Mutating an antibody Fv against a Reyvirus minor tail protein

The target was a minor tail protein from Reyvirus, or possibly one domain of it: MPALGALVVKPYPGQEMWVQALADGDYEVGVQFNKNQYTMIEVNREQLEQFSTNIIAVLLDTGL

The starting binder was an antibody Fv of 231 residues: VH: EVQLVESGGGLVQPGRSLRLSCAASGFTLRHYPMHWARQVPGKGLEWVSGIKGYEDNAEYADSVKGRFAMSRDNAKNSLYLEMNSLRTEDTALYYCAKGGTDDTGIVSDNMAVWGQGTTVTVSS VL: DIQMTQSPSSLSASVGDRVTITCRASQSIDNDLSWYQQKPGKAPKLLINSASTLQSGVPPWFSGSGSGTDFTLTISSLQPEDFATYYCQQSDDYPYTFGQGTKVEIK

The two are predicted to dock like this:
């Protein structure tokens, strides 16, 4: 069992984005658009690592 | 095919406990909001408890809070309702239900797919 | 808790009639309102989500409207298969309460 639950960011009331490790060794990445509606995808570790690298690259490109 | 099959209902005395099960097939249970609802024959629907698709925290109706515990077993693709300190007013047909998905993959926190229900009778 | 009050509790109507059922919330629930149909001995069927979004396979003579506290389910031309009990449910805040139901019967 993963040690962490979903790690959530809440941009606005009723909106969330999250990432979660799954028991099968894959990961869940999701977006909740409002109080009742969301979507998500499952990714493997390599895909999640690449996404994390891409996020950092974007932040560095636009950082002050 | 999405299916939900409830089981575990029966006749029990007040103050006792019962565990309901809901076996899910055709979808990955942890991806969707799941709910329990109940209905006394000839009466209206009552929402009992629910759990979001990406969270492990369940929420409860006031009438069952502290007595009922809802949980998921993702490995068995099954939903459970532990019912403790049962009262005669808990007598009902209990349904499990799954939140809906549209054709673009957006999940909604409603009760789009229902099982057939399992009957709980709490009586001396 | 958010109370959901349906009107009427029951009604009698003929095939072809326009039927209107209302649901009032005790506080604003934005558009977080679903409508369900239930026939005797059957599980409920979701008709409308988010106040006005028809679900796949639901006949086009069903419609929903409203936001905030006042919501309406309309059956524009009642069909024989539409005699049932209808429930609203809010999903704005836990507990996700149902209305008490509206029974639509043949006249």
């Amino acid at each position: 069992m993963p040690a962490l639950g979903a790690l959530v960011v809440k941009p606005y009331p009723g909106q969330e984005m999250w990432v979660q490790a799954l028991a099968d060794g894959d990961y869940e990445v999701g977006v909740q658009f409002n109080k009742n509606q969301y979507t998500m995808i499952e990714v493997n570790r390599e895909q999640l690592e690449q996404f994390s690298t891409n996020i950092i690259a974007v932040l560095l490109d636009t950082g002050l | 095919e999405v299916q939900l099959v409830e089981s575990g209902g029966g006749l029990v005395q007040p103050g006792r406990s019962l565990r309901l099960s809901c076996a899910a097939s055709g979808f990955t249970l942890r991806h969707y909001p799941m709910h329990w609802a109940r209905q006394v024959p000839g009466k209206g629907l009552e929402w009992v408890s629910g759990i979001k698709g990406y969270e492990d925290n369940a929420e409860y109706a006031d009438s069952v809070k502290g007595r009922f515990a809802m949980s998921r077993d993702n490995a068995k693709n099954s939903l459970y309702l532990e019912m403790n300190s049962l009262r005669t007013e808990d007598t009902a047909l209990y349904y499990c239900a799954k939140g809906g998905t549209d054709d673009t993959g957006i999940v909604s926190d409603n009760m789009a797919v229902w099982g057939q229900g399992t009957t709980v009778t709490v009586s001396s | 808790d958010i109370q959901m009050t349906q009107s009427p509790s029951s009604l009698s109507a003929s095939v072809g009639d326009r039927v209107t059922i209302t649901c009032r919330a005790s506080q604003s629930i934005d558009n977080d309102l679903s409508w369900y149909q239930q026939k005797p001995g059957k599980a409920p069927k979701l008709l409308i989500n988010s106040a006005s979004t028809l679900q796949s396979g639901v006949p086009p003579w069903f419609s929903g409207s409203g936001s905030g506290t006042d919501f309406t389910l309309t059956i524009s031309s009642l069909q024989p298969e539409d005699f049932a009990t209808y429930y609203c449910q809010q999903s704005d805040d836990y507990p996700y309460t149902f209305g008490q139901g509206t029974k639509v019967e043949i006249k």

The site lay mostly on the target's strands. One stretch ran from Q32 and F33 through a loop at K35 and N36 into Q37, Y38, T39 and M40. The site also included W18, L22 and the acidic residues E16, E28 and E42. In the starting design, CDR-H3 lay along target N36 to T39, CDR-H1 reached M40 and E42, CDR-H2 faced E16 and W18, and the light chain met the loop. Residues are numbered sequentially along each chain, not by an antibody scheme. All the structures and changes in binding described here came from computation, not experiment.

The first step combined heavy-chain Y32F+Y54M+G105T, and computed binding went down. Heavy-chain Y54 had hydrogen-bonded to target E16 and Q32 while resting against W18 and Y38. Heavy-chain G105 had made a backbone hydrogen bond to target T39, and heavy-chain Y32 had only grazed target Y38. The mutant could not be placed reliably on the target, so its contacts offered no explanation, and the starting design was retained.

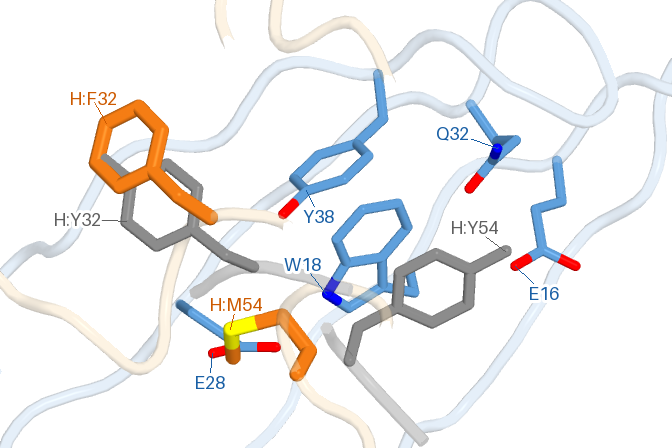
Heavy-chain Y54M and Y32F near target E16, W18, Q32 and Y38, with old side chains in gray, new ones in orange and target residues in blue. In every panel, a dashed line is a polar contact in that particular model; the text goes by what most predictions agree on, which may be fewer bonds.

With heavy-chain R30L+V107I, the design ranked about the same. Heavy-chain R30 had formed a salt bridge with target E42 and leaned on L22, whereas leucine found no lasting partner. Isoleucine at 107 kept both the backbone pairing and the packing that valine had with target Y38. Either the salt bridge mattered little here or the mutations offset each other. The pair was not kept.

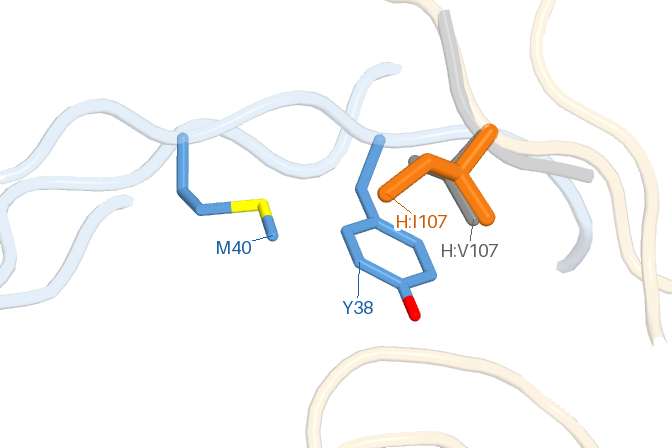
Heavy-chain V107I beside target Y38 and M40.

Heavy-chain Y54F+I106F ranked worse than the starting design. Phenylalanine at 54 lacked the hydroxyl with which tyrosine could bond to target E16 and Q32, and at 106 it put a bulkier group where isoleucine had fitted against target F33 and Q37. Either change might have been costly, but the modelled complex was too uncertain to show the new contacts.

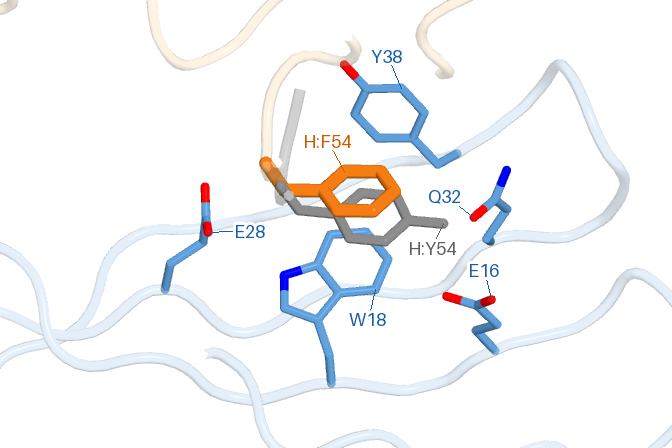
Heavy-chain Y54F among target E16, W18, Q32 and Y38.

The fourth step was light-chain D32L, and computed binding went up. The aspartate had only brushed target K35 and N36, while leucine packed against both. An acid might seem the natural neighbor for a lysine, but much of a lysine side chain is hydrocarbon, and covering this loop with a nonpolar group was probably worth more than an unpaired charge nearby. This became the best design so far.

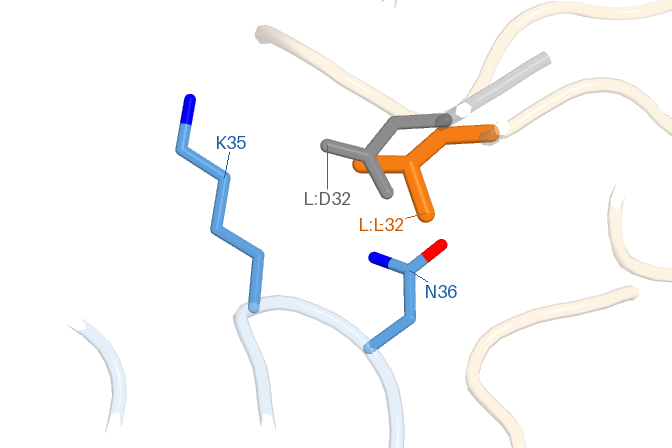
Light-chain D32L next to target K35 and N36.

Adding heavy-chain V107A + light-chain S50A left computed binding essentially unchanged. Alanine at 107 still paired with the backbone of target Y38 and packed against that residue. Light-chain position 50 lost its faint contact with target Q37, and heavy-chain G53 gained a backbone hydrogen bond to target Y38. A small nonpolar side chain thus seemed tolerable at 107, though neither mutation was carried forward.

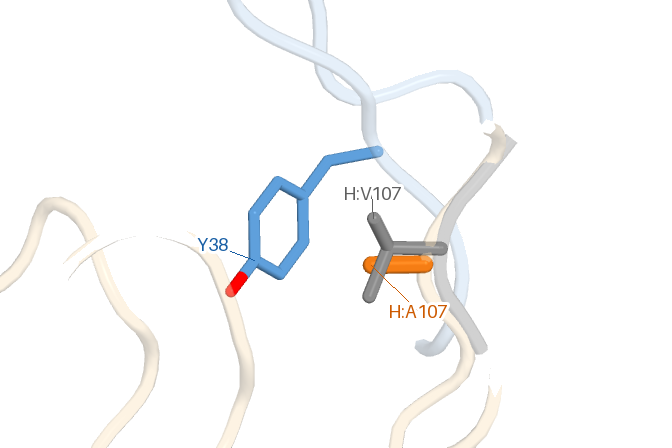
Heavy-chain V107A beside target Y38.

When heavy-chain D109S was tried alone, computed binding went down. The aspartate had lain against target N36, with a hydrogen bond joining their backbones. Serine could in principle make the same bond, so the aspartate side chain may have contributed through packing or by shaping CDR-H3. No dependable structure of the mutant complex emerged to settle the matter.

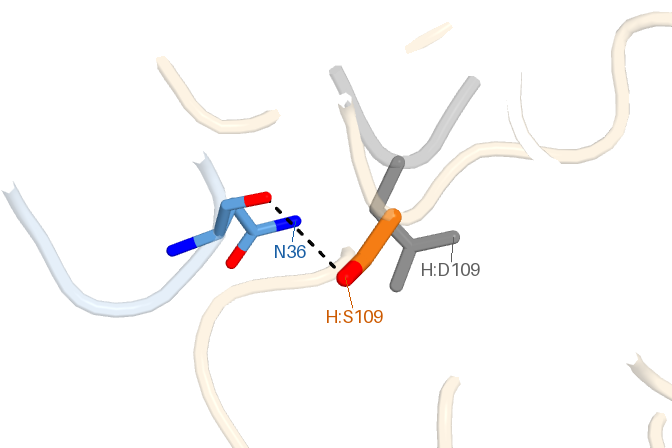
Heavy-chain D109S beside target N36.

The seventh step, heavy-chain V107M+D109Q + light-chain Y96H, ranked worse than the best design so far. Methionine preserved the contacts with target Y38, and glutamine preserved those with target N36 and added a backbone hydrogen bond. Histidine gave up the tyrosine's marginal contact with N36. Elsewhere, hydrogen bonds disappeared between heavy-chain S108 and target Q37 and between light-chain S91 and target N36. The mutations may together have unsettled their neighbors.

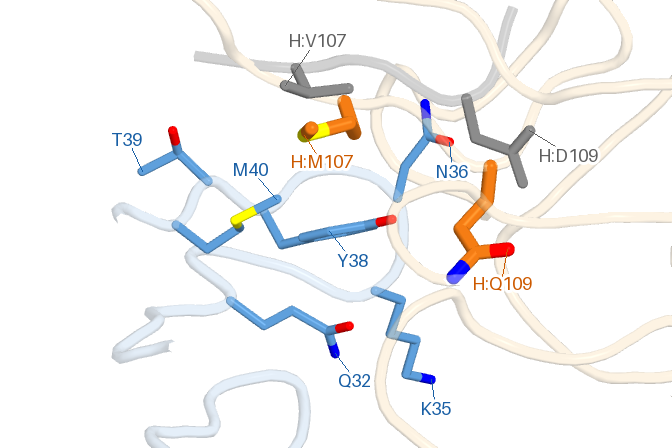
Heavy-chain V107M and D109Q along target K35, N36, Y38 and M40.

Next came heavy-chain G53R+V107I, and computed binding went up. Glycine had scarcely reached target Y38, but arginine formed a salt bridge with target E16, hydrogen-bonded to Q32 and lay against W18 and Y38. Its flat, positively charged end suits a patch where an acid adjoins aromatic rings. Isoleucine kept the contacts of valine, and heavy-chain H31 gained a hydrogen bond to target E28. The contacts pointed toward the arginine, although it was never tested alone. Both mutations joined light-chain D32L in the best design so far.

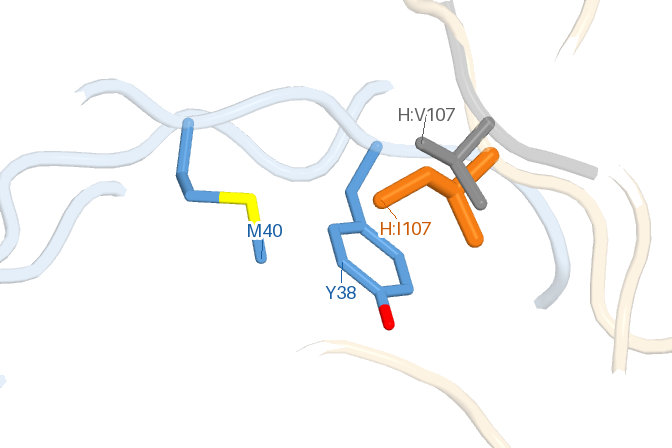
Heavy-chain V107I with target Y38 and M40.

Heavy-chain R30N+R53W+I106H ranked far worse than that design. Tryptophan at 53 packed against target W18, Q32 and Y38, but the salt bridge to E16 and the hydrogen bond to Q32 were gone. Histidine at 106 held on to target F33 but not Q37, and asparagine at 30 lost what had become only a glancing contact with target Q20 and L22. New packing of heavy-chain Y54 against target E16 and W18 did not compensate. The lost polar contacts were a plausible cause, though the mutations were not separated.

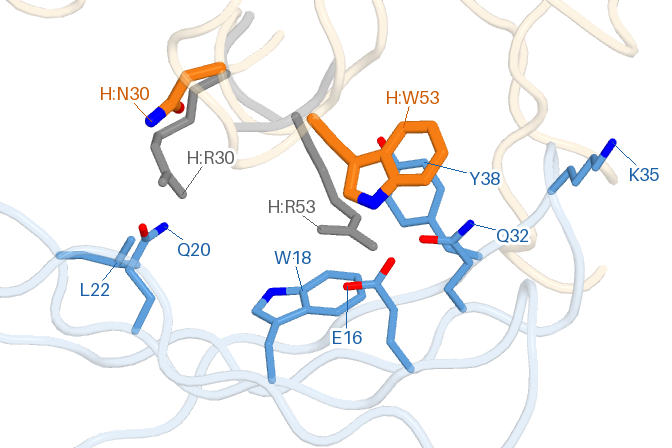
Heavy-chain R53W and R30N with target E16, W18, Q20, L22, Q32 and Y38.

In the tenth step, heavy-chain S108V sent computed binding down. Serine had hydrogen-bonded to target Q37, and valine, having no hydroxyl, could only rest against it. Farther away, heavy-chain R30 regained its salt bridge with target E42, while heavy-chain H31 lost its bond to target E28. This single mutation suggested that Q37 was better served by a hydrogen-bonding partner than by nonpolar bulk.

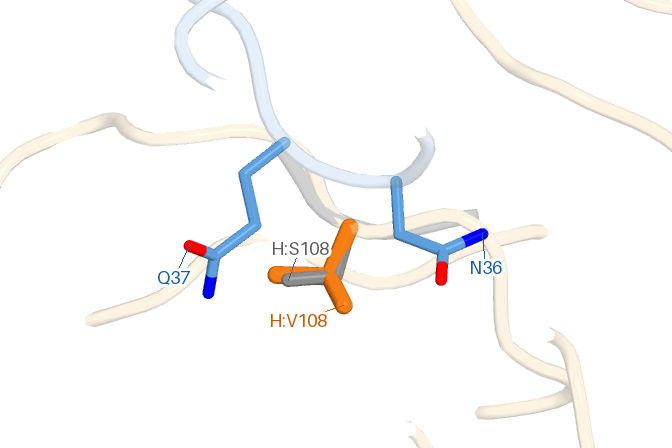
Heavy-chain S108V near target N36 and Q37.

The pair heavy-chain Y32L+I107F ranked worse. Leucine at 32 stayed at the fringe of target Y38, as tyrosine had, while phenylalanine kept the contacts with Y38 and also reached M40. Heavy-chain R30 gained salt bridges with target D24 and E42, and heavy-chain Y54 met target W18, but light-chain D92 lost a backbone hydrogen bond to target K35. These changes, mostly gains, did not explain the outcome.

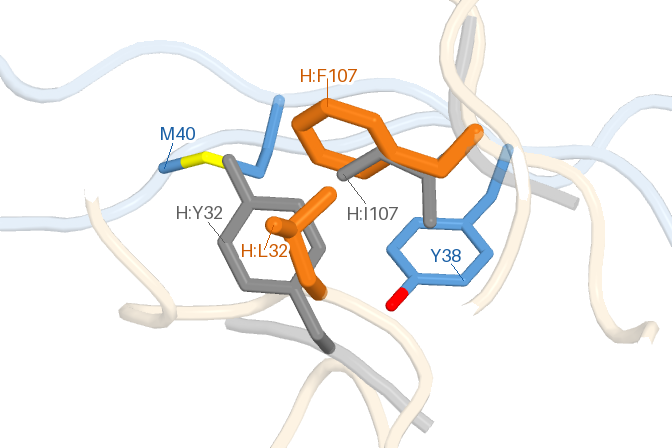
Heavy-chain I107F and Y32L near target Y38 and M40.

With light-chain L32S+S91R+Y96A, computed binding went down. Serine at 32 exchanged the leucine's packing against target K35 and N36 for a hydrogen bond to N36. Arginine at 91 lost the serine's hydrogen bonds to N36, and alanine at 96 no longer reached the target. The bonds from the light-chain D92 backbone to target K35 and from heavy-chain H31 to target E28 also vanished. The combination probably loosened the fit around the target's loop.

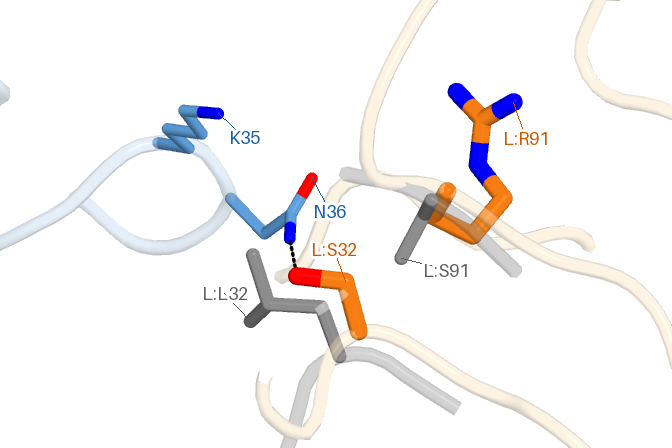
Light-chain L32S and S91R beside target K35 and N36.

The thirteenth step introduced heavy-chain P33M+I107N and ranked worse. Both new residues retained the earlier contacts with target Y38, and methionine added a backbone hydrogen bond to it. However, heavy-chain S108 lost its hydrogen bond to target Q37. That loss, or the cost of placing a polar amide against the aromatic ring, might have been responsible.

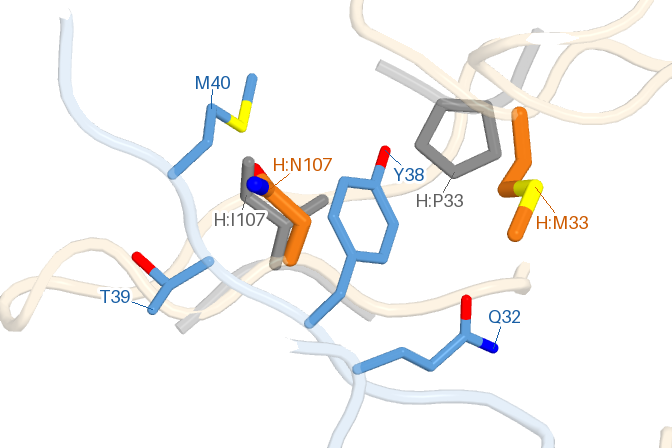
Heavy-chain I107N and P33M near target Q32, Y38, T39 and M40.

Heavy-chain H31K+Y54R + light-chain S91T ranked better. Lysine at 31 traded the histidine's hydrogen bond to target E28 for a salt bridge with E42, keeping the backbone bond to Y38 and the packing against M40. Heavy-chain Y54 had by now no stable contact, whereas arginine there formed a salt bridge with target E16 and lay against A6. Threonine at 91 kept the backbone bond to target N36 but not the serine's side-chain bond. Better pairing with the target's acids was a likely explanation, though no mutation was isolated. All three entered the best design so far.

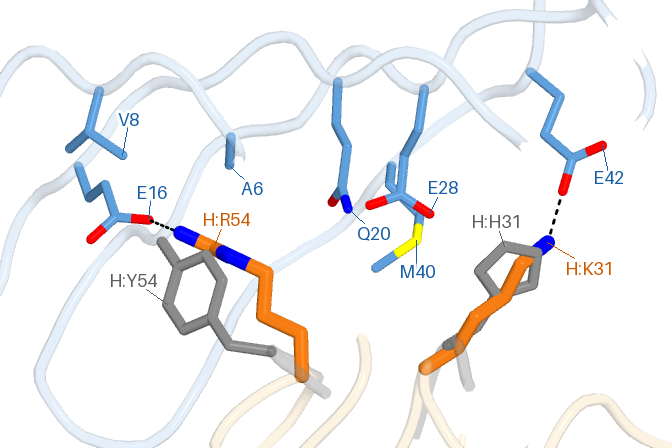
Heavy-chain H31K and Y54R with target A6, E16, E28, M40 and E42.

After heavy-chain R30K, computed binding went down. In this background the arginine had a salt bridge with target E28, and lysine made no persistent contact despite having the same charge. Arginine's longer reach and broader charged group probably mattered. The earlier tolerance of R30L, alongside V107I, had come when R30 had different partners, so the value of this position appeared to depend on its surroundings.

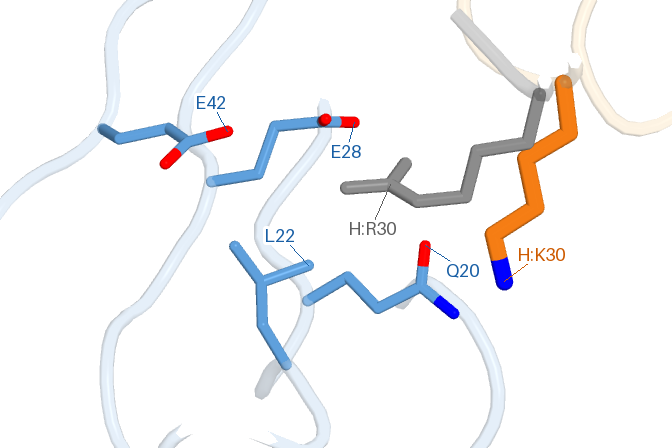
Heavy-chain R30K near target Q20, L22, E28 and E42.

Heavy-chain I107D + light-chain T91D ranked far worse than the best design so far. The aspartate at 107 kept the backbone pairing and packing with target Y38, and the one at 91 kept the backbone bond to target N36, but heavy-chain S108 lost its bond to target Q37. Burying a charge without a partner means stripping away its water for little return, which could explain so large a drop with so little change in contacts.

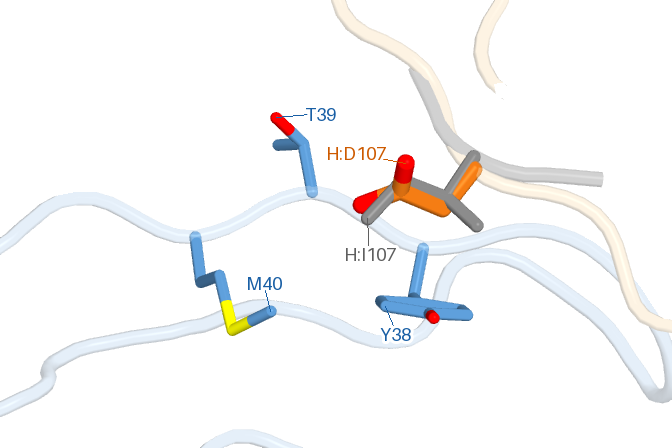
Heavy-chain I107D beside target Y38, T39 and M40.

Heavy-chain I107D was then made alone, and computed binding went down steeply. Where isoleucine had sat against target Y38 and paired with its backbone, the aspartate mutant gave no trustworthy binding geometry. This mutation was therefore enough for a large loss without light-chain T91D, consistent with an acid being poorly suited to that aromatic surface.

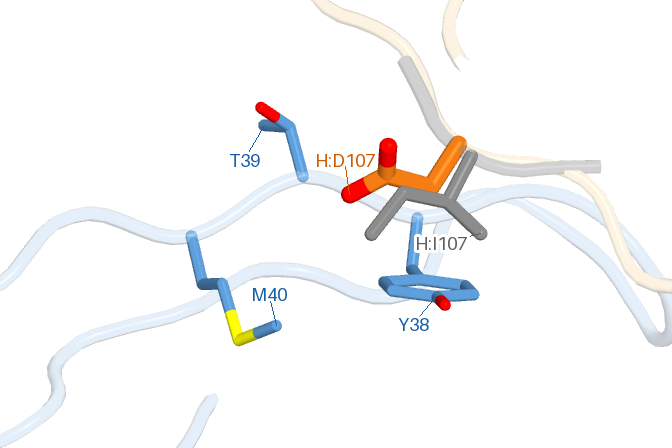
Heavy-chain I107D with target Y38, T39 and M40.

The best design overall came from the fourteenth step and carried heavy-chain H31K+G53R+Y54R+V107I and light-chain D32L+S91T. It ranked far better than the start, and its interface was predicted with moderate confidence.

Its sequence was: VH: EVQLVESGGGLVQPGRSLRLSCAASGFTLRKYPMHWARQVPGKGLEWVSGIKRREDNAEYADSVKGRFAMSRDNAKNSLYLEMNSLRTEDTALYYCAKGGTDDTGIISDNMAVWGQGTTVTVSS VL: DIQMTQSPSSLSASVGDRVTITCRASQSIDNLLSWYQQKPGKAPKLLINSASTLQSGVPPWFSGSGSGTDFTLTISSLQPEDFATYYCQQTDDYPYTFGQGTKVEIK

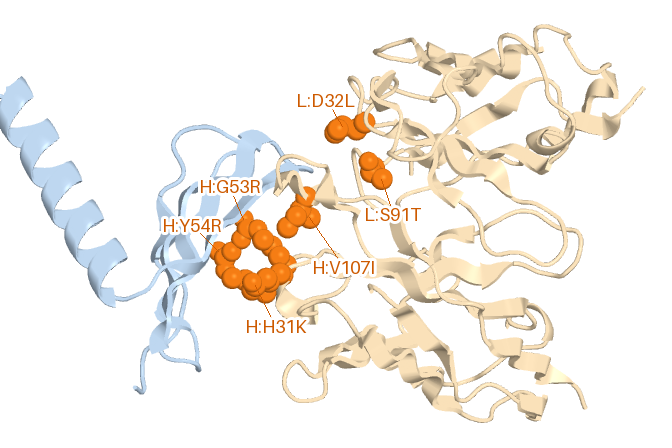
The whole final complex, with the target in pale blue, the binder in pale orange and the side chains that differ from the start as orange spheres.

Taken together, the predictions favored a binder whose CDR-H3 followed target N36 to T39, with backbone hydrogen bonds from heavy-chain G105, I107 and D109. They favored a modest nonpolar side chain at heavy-chain 107 against target Y38, serine at 108 to bond with target Q37, and aspartate at 109 beside target N36. Heavy-chain P33 and I106 completed the packing against target Y38 and F33. At the target's K35 and N36 loop, the preferred arrangement was light-chain leucine at 32, serine or threonine at 91, and aspartate at 92 for a salt bridge.

Around this core, the predictions favored long, positively charged side chains facing the target's acids: heavy-chain R30 for E28, K31 for E42, and R53 and R54 for E16, although only position 30 was tested alone. The clearest thing to avoid was an acid at heavy-chain 107, followed by the loss of the hydroxyl at 108, serine at 109 and lysine at 30. Larger or polar residues at heavy-chain 107, aromatic replacements at 53 or 106, and arginine at light-chain 91 also accompanied weaker predicted binding, but only in combination with other mutations.